# Mutating an antibody Fv against a SecDF P1 head subdomain protein

The target is a SecDF P1 head subdomain domain-containing protein from Burkholderiales.

Target sequence (its residues carry no prefix): MIGLIAGFALTCSVAAHAETVRIPVQSAAVAHDDVTNQDFVDVKLTPEGQRNLAAFTRDRVGKMIHIRADDVMLTSPTVMSPIEGGALRLSPGVDGFGGMSAQQIAQRLSTGSTINVSDDK

Starting Fv (heavy chain H: and light chain L:, each numbered sequentially): VH: EVQLVQSGAEVKKPGASVKVSCKASGYDLEFFSFHWVRQAPGQGLEWIGYIDQGWGSKTYRRKFQGRVTMTADTSTSTVYMELSSLRSEDTAVYYCARGNFQIIALAYWGQGTLVTVSS VL: DVQVTQSPSSLSASVGDRVTITCRSSQSVTLRDGYNFLSWYLHKPGKAPQLLIYEADKQVSGVPDRFSGSGSGTDFTLTISSLQPEDFATYYCQQLVVGRMTFGQGTKVEIK

The two are predicted to dock like this:
């Protein structure tokens, strides 16, 4: 099962590092939750972003994934089922949104940026 | 203001189906998960499943697989639970509830809908 | 599926008593970053359940300070520091693992 091993060996070398997928964002906004008294970021994905995230999560049920804007860790949810919809609510982690406010993250993502999703921290 | 208002009580015969509605006023359905929980007389709370429009997913407790269907209508901000092949042990108060932090906890609950299954 | 067992199933106590209810999960509900997917609810006949504690030890805004939660891993505790007449209710713990919720069987607290 290892015919063209050079290509597979390169893939195995990358497998020592996180697999990462680029998720184009359509828009983002701040949402306030009165129960927790925290601010979250509600993100809508483009159709491409939705497809990319669905493909990435299909084989990762039960696994933690890591969502970043550039290099800033936003949240690390556990995949409870494949994520096939186009809307995400991002909650702050233990250290907040990596030192940024929810407003700063929403403004950055509202300019049509991407988020990066990986399976290794 | 967040409110979950459920449809009225229903009386059904064994073998029938029931569809309970839950109107979620005051917010956009696509950013929340909605859960259904029931309580039969003299029993504890029993989770049935959830639907999440934003994530595009639903999950049913295994014992309800094949008998329950959960749907949502974003244009009317309403979620639905349909339970088929009703039995007398399905007599219960059925609650809808909204999840926080992508289903971590259920902070908002509907008023409950009594479904009575009797011959 | 993960099972959640509460203890005791019922208790009787006087106003002012300290009440402790335990919840044991068959599988750890503590995540790598220390988050605990365990919640506590109060339920009175004829009313919808009320969330008291989320993430094991965090109070919902507006819940009286006498309610507190603690624990991690598989063992969790709800404490009512000074029981009040309005605290007569059935209490449920609820865990979440892999997108599935499970409630404990309930603890009925009766005020003498």
């Amino acid at each position: 099962m290892i015919g063209l091993i050079a290509g597979f060996a390169l893939t195995c070398s990358v497998a020592a590092h996180a697999e990462t997928v680029r998720i184009p964002v359509q828009s983002a906004a701040v949402a306030h939750d009165d129960v927790t008294n925290q601010d979250f970021v509600d993100v809508k994905l483009t159709p491409e972003g939705q497809r990319n995230l669905a493909a990435f999560t299909r084989d990762r049920v039960g696994k933690m994934i890591h969502i970043r804007a550039d290099d800033v860790m936003l949240t690390s949810p556990t995949v409870m089922s494949p994520i096939e919809g186009g809307a995400l609510r991002l909650s702050p982690g233990v250290d907040g949104f990596g030192g940024m406010s929810a407003q700063q993250i929403a403004q950055r993502l509202s300019t049509g940026s991407t988020i990066n999703v990986s399976d290794d921290k | 203001e967040v409110q979950l208002v459920q449809s009225g009580a229903e009386v059904k015969k064994p073998g029938a189906s029931v569809k309970v509605s839950c109107k979620a006023s005051g917010y956009d359905l696509e950013f929340f998960s909605f859960h259904w929980v029931r309580q039969a007389p003299g029993q504890g709370l029993e989770w049935i499943g959830y639907i999440d429009q934003g994530w595009g997913s639903k999950t049913y407790r295994r014992k309800f697989q094949g008998r329950v269907t959960m749907t949502a209508d974003t244009s009317t901000s309403t979620v639905y639970m349909e339970l088929s092949s009703l039995r007398s042990e399905d007599t219960a108060v059925y609650y809808c509830a909204r999840g926080n932090f992508q289903i971590i906890a259920l902070a908002y609950w509907g008023q409950g809908t009594l479904v009575t299954v009797s011959s | 599926d993960v099972q959640v067992t509460q203890s005791p199933s019922s208790l009787s106590a006087s106003v002012g008593d300290r009440v402790t209810i335990t919840c044991r999960s068959s599988q750890s509900v503590t995540l790598r970053d220390g988050y605990n997917f365990l919640s506590w609810y109060l339920h009175k006949p004829g009313k919808a359940p009320q969330l008291l504690i989320y993430e094991a030890d965090k109070q919902v805004s507006g819940v009286p300070d006498r309610f507190s939660g603690s624990g991690s891993g598989t063992d969790f505790t709800l404490t009512i520091s000074s029981l009040q007449p309005e605290d007569f209710a059935t209490y449920y713990c609820q865990q979440l693992v892999v997108g599935r919720m499970t409630f404990g069987q309930g603890t009925k607290v009766e005020i003498k």

All structures, and all verdicts on whether binding rises, falls or holds, are computed rather than measured.

Trial 1. H:W55S is predicted to make the binder neither tighter nor looser than the starting design, our first incumbent. In CDR-H2, H:Trp55 rests against target Ile83 and Leu88 and forms main-chain hydrogen bonds with Glu84 and Gly85. Serine touches Ile83 and Glu84 but lacks those bonds, and the salt bridge from H:Arg98 to Asp33 also disappears. Since the prediction holds despite these losses, the large indole ring appears dispensable at this stage. A tie leaves the incumbent in place.

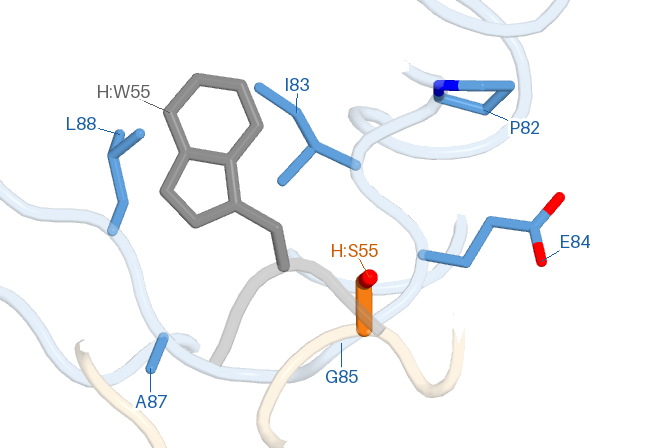
H:W55S, with the old side chain in gray, the new one in orange, and target residues including Ile83, Glu84, Gly85 and Leu88 in blue. Each close-up shows one of several predicted models, with close polar atoms joined by dashes; the text follows the consensus of the predictions, so the two can differ.

Trial 2. With H:A107Y installed, the Fv is predicted to be an inferior binder. The methyl group of H:Ala107, in CDR-H3, sits against Val35 in a target loop, whereas the tyrosine variant cannot be placed reliably on the target. A plausible inference is that the space beside Val35 is too small for a phenol ring. Alanine stays.

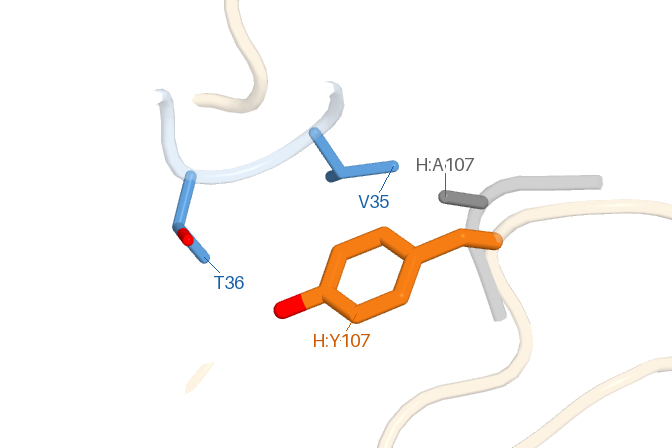
H:A107Y beside target Val35 and Thr36.

Trial 3. The H:F101R+L:Y54Q variant is modelled to bind less favorably than the incumbent. Beforehand, H:Phe101 in CDR-H3 has no lasting contact with the target, while the framework residue L:Tyr54 lies against Thr36. Afterward, the binding geometry is too uncertain to read. Either the added positive charge or the loss of the ring at Thr36 could be responsible, and a paired change cannot tell us which. Neither mutation is kept.

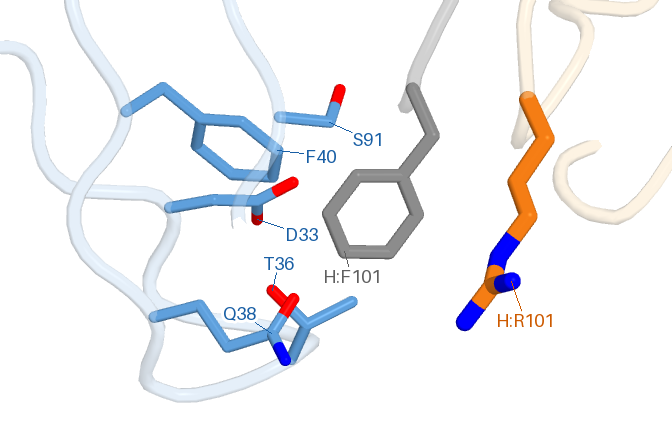
H:F101R with target Asp33, Thr36, Gln38, Phe40 and Ser91.

Trial 4. The H:W55S+H:F101M change seems to do nothing to predicted binding. This time H:Ser55 retains the tryptophan's main-chain bonds to Glu84 and Gly85 and its contact with Ile83, though not with Leu88. The flexible H:Met101 reaches target Met80, where phenylalanine had no stable partner. The serine alone was also neutral, so this new hydrophobic contact apparently adds little. The incumbent stands.

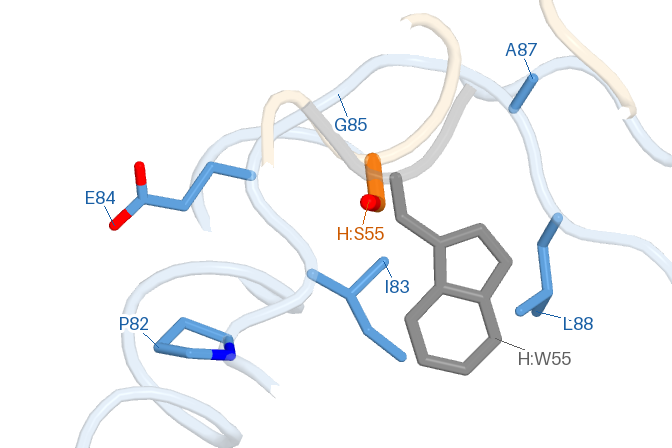
H:W55S with target Pro82 through Gly85, Ala87 and Leu88.

Trial 5. H:Y108D is expected to leave binding about as tight as the incumbent's. At the end of CDR-H3, H:Tyr108 leans on Val35, which the shorter, charged aspartate only grazes. Elsewhere, H:Arg98 comes close to target Arg89, bringing two positive charges together. Both changes look unfavorable, so the contacts do not explain the tie. Tyrosine is retained.

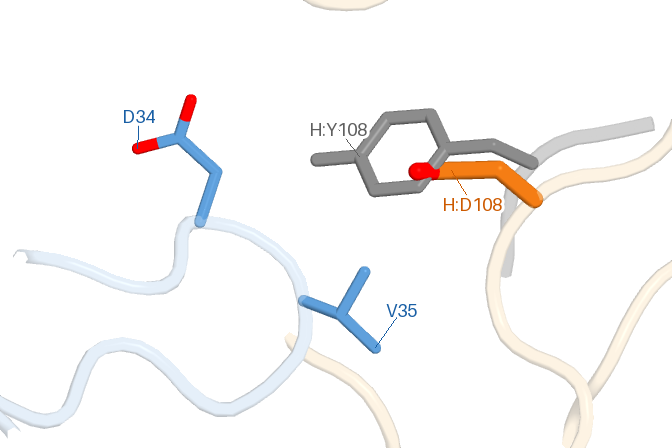
H:Y108D beside target Asp34 and Val35.

Trial 6. With H:Y108F installed, the Fv is computed to be an equivalent binder. Removing the hydroxyl preserves the aromatic ring, whose contact moves from Val35 to neighboring Asp34. Taken with the aspartate result, this suggests that the target asks little of this side chain: a residue can touch the interface without contributing much. The incumbent is unchanged.

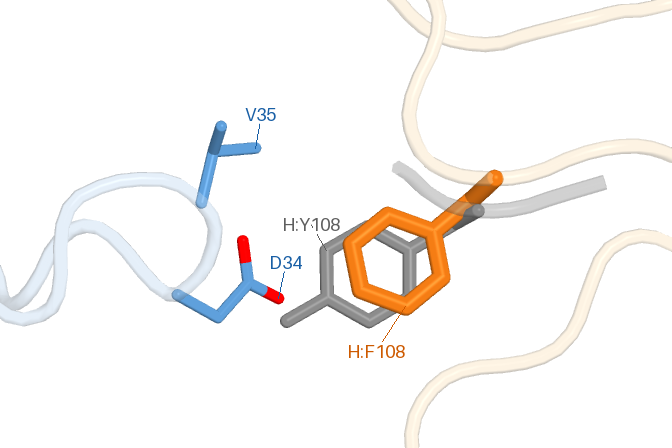
H:Y108F beside target Asp34 and Val35.

Trial 7. In complex with the target, the H:F31N+H:Q53Y variant is predicted to bind less favorably than the incumbent. H:Phe31 in CDR-H1 covers a patch of target strand made of Asp42, Lys44, Ala87 and Leu88, while H:Gln53 in CDR-H2 merely brushes Gly85. The variant yields no trustworthy binding arrangement. Swapping a well-seated ring for a small polar amide is the obvious suspect, but a bulky tyrosine near Gly85 could also interfere. Both mutations are dropped.

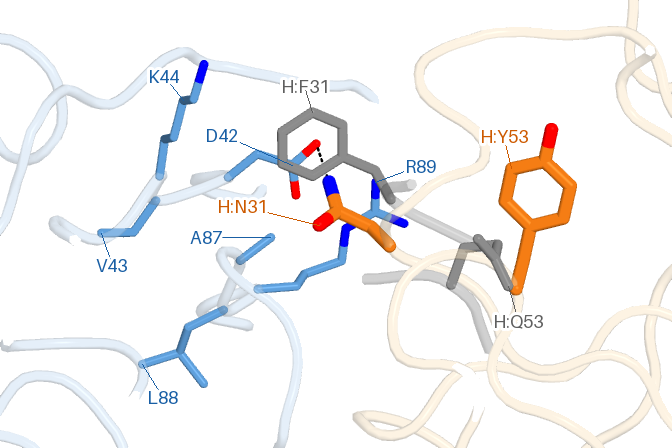
H:F31N+H:Q53Y with target Asp42 through Lys44 and Ala87 through Arg89.

Trial 8. The H:F101Q change seems to help predicted binding. Where H:Phe101 had no consistent partner, glutamine forms a hydrogen bond to the backbone of Arg89, in a target strand. The gain comes even though H:Arg98 loses its salt bridge to Asp33. An amide can pair with exposed backbone groups as phenylalanine and methionine cannot, and it avoids the charge of arginine, which may be why it suits this position. This variant becomes the incumbent.

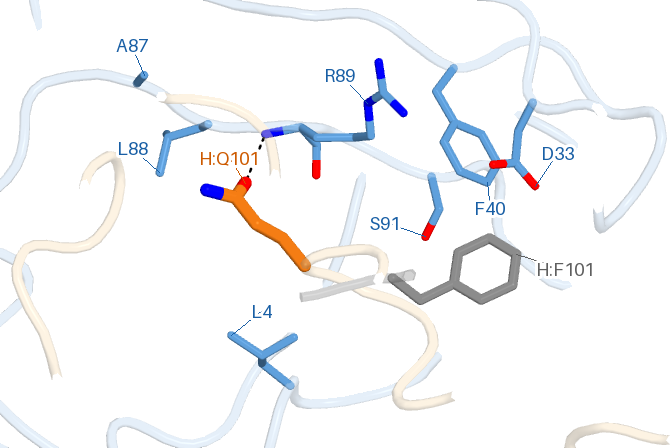
H:F101Q among target residues including Asp33, Phe40, Ala87, Leu88 and Arg89.

Trial 9. L:E55H likely makes the modelled complex neither tighter nor looser. This CDR-L2 position has no persistent target contact as either glutamate or histidine. Removing a negative charge that has no partner would be expected to matter little, in keeping with the result. Glutamate stays.

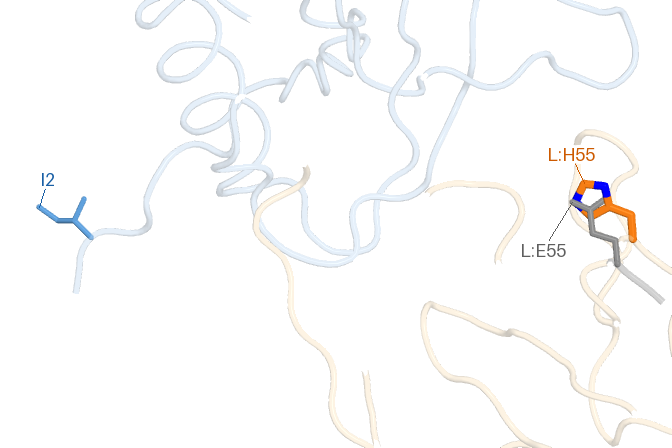
L:E55H with target Ile2.

Trial 10. With H:I104F+H:A105F installed, the Fv is predicted to be a far superior binder. Neither CDR-H3 residue engages the target steadily beforehand. Afterward, H:Phe105 lies against Thr36, while H:Phe104 still has no regular partner. The binder also shifts on the target, with H:Tyr108 picking up a contact to Val35 as L:Tyr54 gives one up. A ring at H:105 plausibly fills space that alanine left empty, but the benefit cannot be divided among the two mutations and the shift. Both pass into the new incumbent.

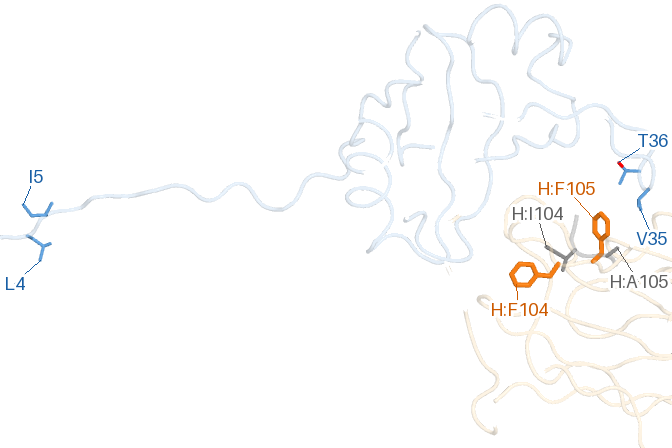
H:I104F+H:A105F with target Leu4, Ile5, Val35 and Thr36.

Trial 11. In the computed complex, the H:A107G+L:G99M variant binds more favorably than the incumbent. Losing its methyl group leaves H:Gly107 only just in reach of Val35. In CDR-L3, L:Gly99 scarcely met Met80, but methionine settles against both Met80 and Ser81. The salt bridge from H:Arg98 to Asp33 also returns. Added nonpolar contact with the Met80 loop is an attractive explanation, although glycine may also let CDR-H3 sit more comfortably, and neither mutation is tested alone. The pair is carried forward.

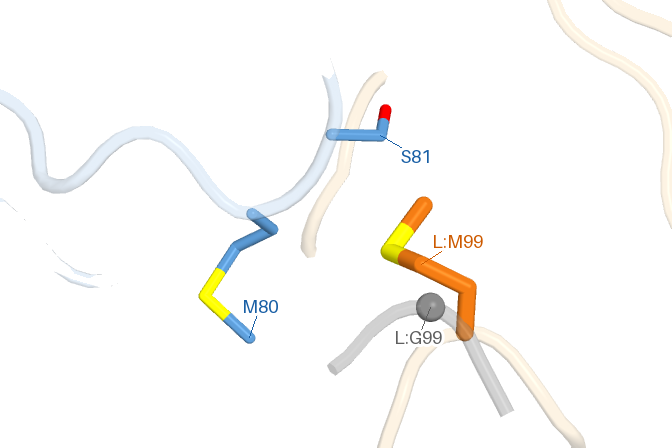
L:G99M beside target Met80 and Ser81.

Trial 12. The L:L96G change seems to make no difference to computed binding. Neither leucine nor glycine at this CDR-L3 position holds a contact with the target. Elsewhere, H:Phe105 loses a contact that it makes with Val35 in the incumbent, apparently at little cost. Leucine remains.

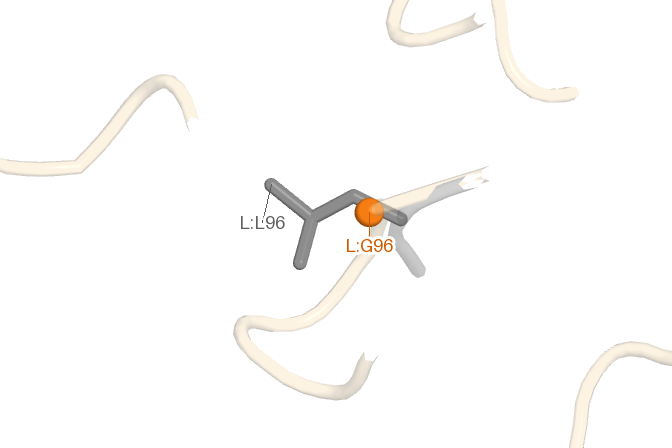
L:L96G, with no target residue near enough to be drawn.

Trial 13. L:Y54P+L:V60L is predicted to make the Fv a looser binder than the incumbent. Proline gives up the contact of L:Tyr54 with Thr36, while leucine, like valine before it, meets Val35 from CDR-L2. Next door, L:Ser61 loses its main-chain hydrogen bond to Val35, and a new contact between H:Gln101 and Leu88 does not compensate. Proline restricts the backbone and may distort this stretch of the light chain. Both trials that replace L:Tyr54 fare worse, but each includes a second mutation, so its importance remains an inference. The pair is discarded.

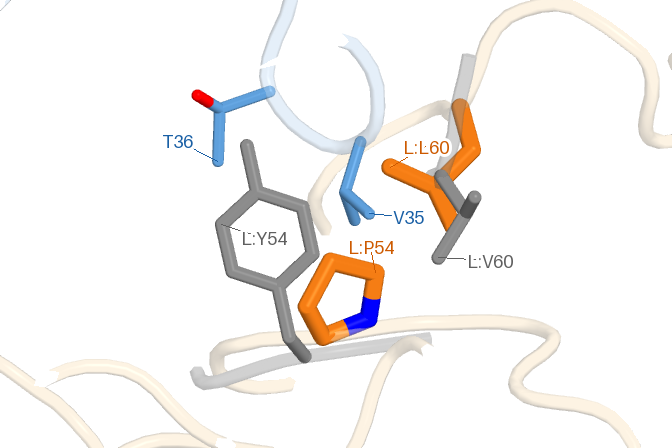
L:Y54P+L:V60L beside target Val35 and Thr36.

Trial 14. With H:F32W+L:F37M installed, the Fv is expected to be an inferior binder. In CDR-H1, tryptophan keeps the contact of H:Phe32 with Arg89 and adds Asp33. In CDR-L1, methionine loses the hold that L:Phe37 had on Met80. H:Tyr108 gains a hydrogen bond to Asp34, but H:Gln101 and H:Gln102 lose theirs to the backbone of Ala87 and Thr78, respectively. The losses appear to outweigh the gains, though either mutation could have disturbed CDR-H3. Neither is kept.

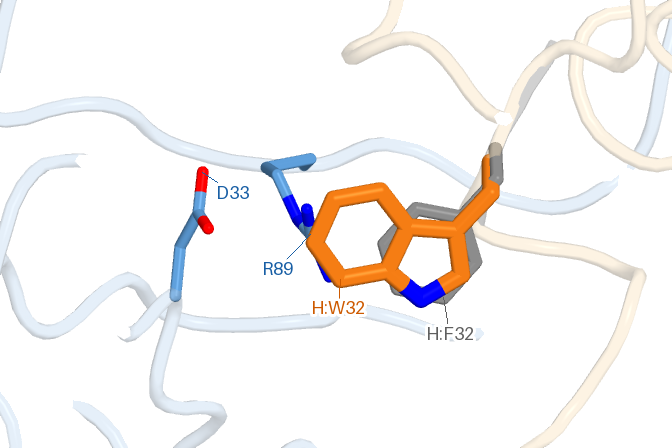
H:F32W with target Asp33 and Arg89.

Trial 15. The H:G54S variant is computed to bind the target far less favorably than the incumbent. H:Gly54 in CDR-H2 pairs its main chain with those of Gly86 and Ala87. Serine loses these bonds and only skims Glu84 and Gly85. Its neighbor H:Trp55 also loses hydrogen bonds to Ser81 and the backbone of Pro82, and new contacts from H:Gln102 to Ser81 and Ile83 do not repair the damage. Glycine probably permits a close approach or a backbone turn that even a small side chain prevents. It stays.

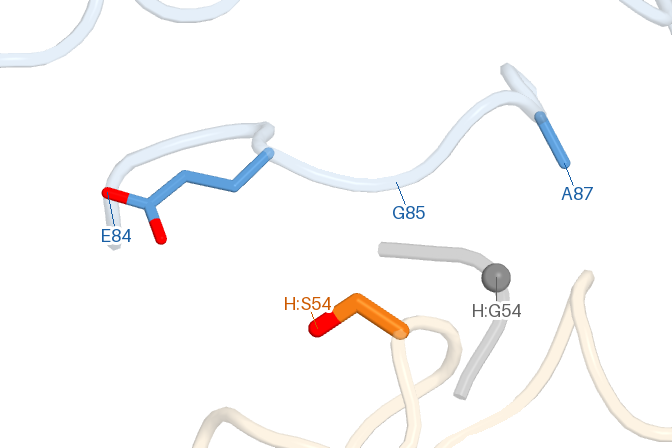
H:G54S with target Glu84, Gly85 and Ala87.

Trial 16. The L:F37L change seems to leave predicted binding where it was. L:Phe37 rests against Met80, whereas the smaller leucine hardly reaches it. Close aromatic contact here therefore looks optional, perhaps because other binder residues also surround Met80. This hints that the tryptophan contributed to the setback in trial 14, although leucine and methionine need not behave alike. The incumbent is retained.

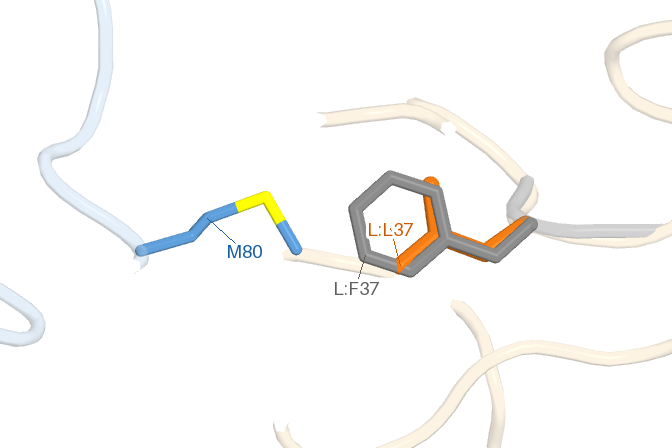
L:F37L beside target Met80.

The best design overall is the incumbent from trial 11, carrying H:F101Q+H:I104F+H:A105F+H:A107G+L:G99M. It is predicted to bind far better than the starting Fv, and its interface is modelled with confidence.

Final sequence: VH: EVQLVQSGAEVKKPGASVKVSCKASGYDLEFFSFHWVRQAPGQGLEWIGYIDQGWGSKTYRRKFQGRVTMTADTSTSTVYMELSSLRSEDTAVYYCARGNQQIFFLGYWGQGTLVTVSS VL: DVQVTQSPSSLSASVGDRVTITCRSSQSVTLRDGYNFLSWYLHKPGKAPQLLIYEADKQVSGVPDRFSGSGSGTDFTLTISSLQPEDFATYYCQQLVVMRMTFGQGTKVEIK

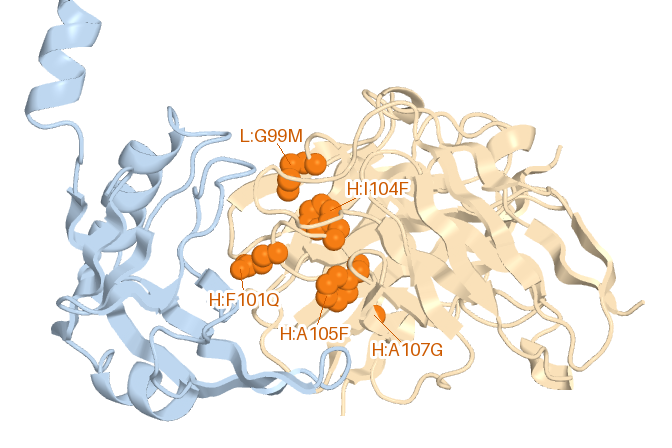
The whole final complex, with the target in pale blue, the binder in pale orange and the side chains that differ from the start as orange spheres.

The predictions favor a binder that hydrogen bonds to the target's backbone between Thr78 and Arg89. The clearest single-mutation evidence supports glycine at H:54, paired with Gly86 and Ala87, and glutamine at H:101, whose neutral amide suits the backbone of Ala87 and Arg89. H:Trp55 and H:Gln102 extend this network in the final model, although serine was tolerated at H:55 in the starting design. Alongside it, the aromatic H:Phe31 covers the strand surface and H:Phe32 meets Arg89. Salt bridges join H:Asp28 and H:Glu30 to Lys44, and H:Arg98 to Asp33, but these residues were never mutated, and the last bridge comes and goes without tracking the outcome.

The predictions also favor hydrophobic cover on two target loops. Val35 and Thr36 are met by H:Phe105, L:Tyr54 and L:Val60, with a main-chain bond from L:Ser61, while Met80 is met by L:Met99, L:Leu31 and L:Phe37. The gains here are supported as pairs: phenylalanines at H:104 and H:105, and methionine at L:99 with glycine at H:107. Positions H:108, L:55 and L:96 tolerate the substitutions tried. The models argue against a side chain at H:54 or a large ring at H:107 and, less certainly, against enlarging H:Phe32 or removing the rings of H:Phe31 and L:Tyr54.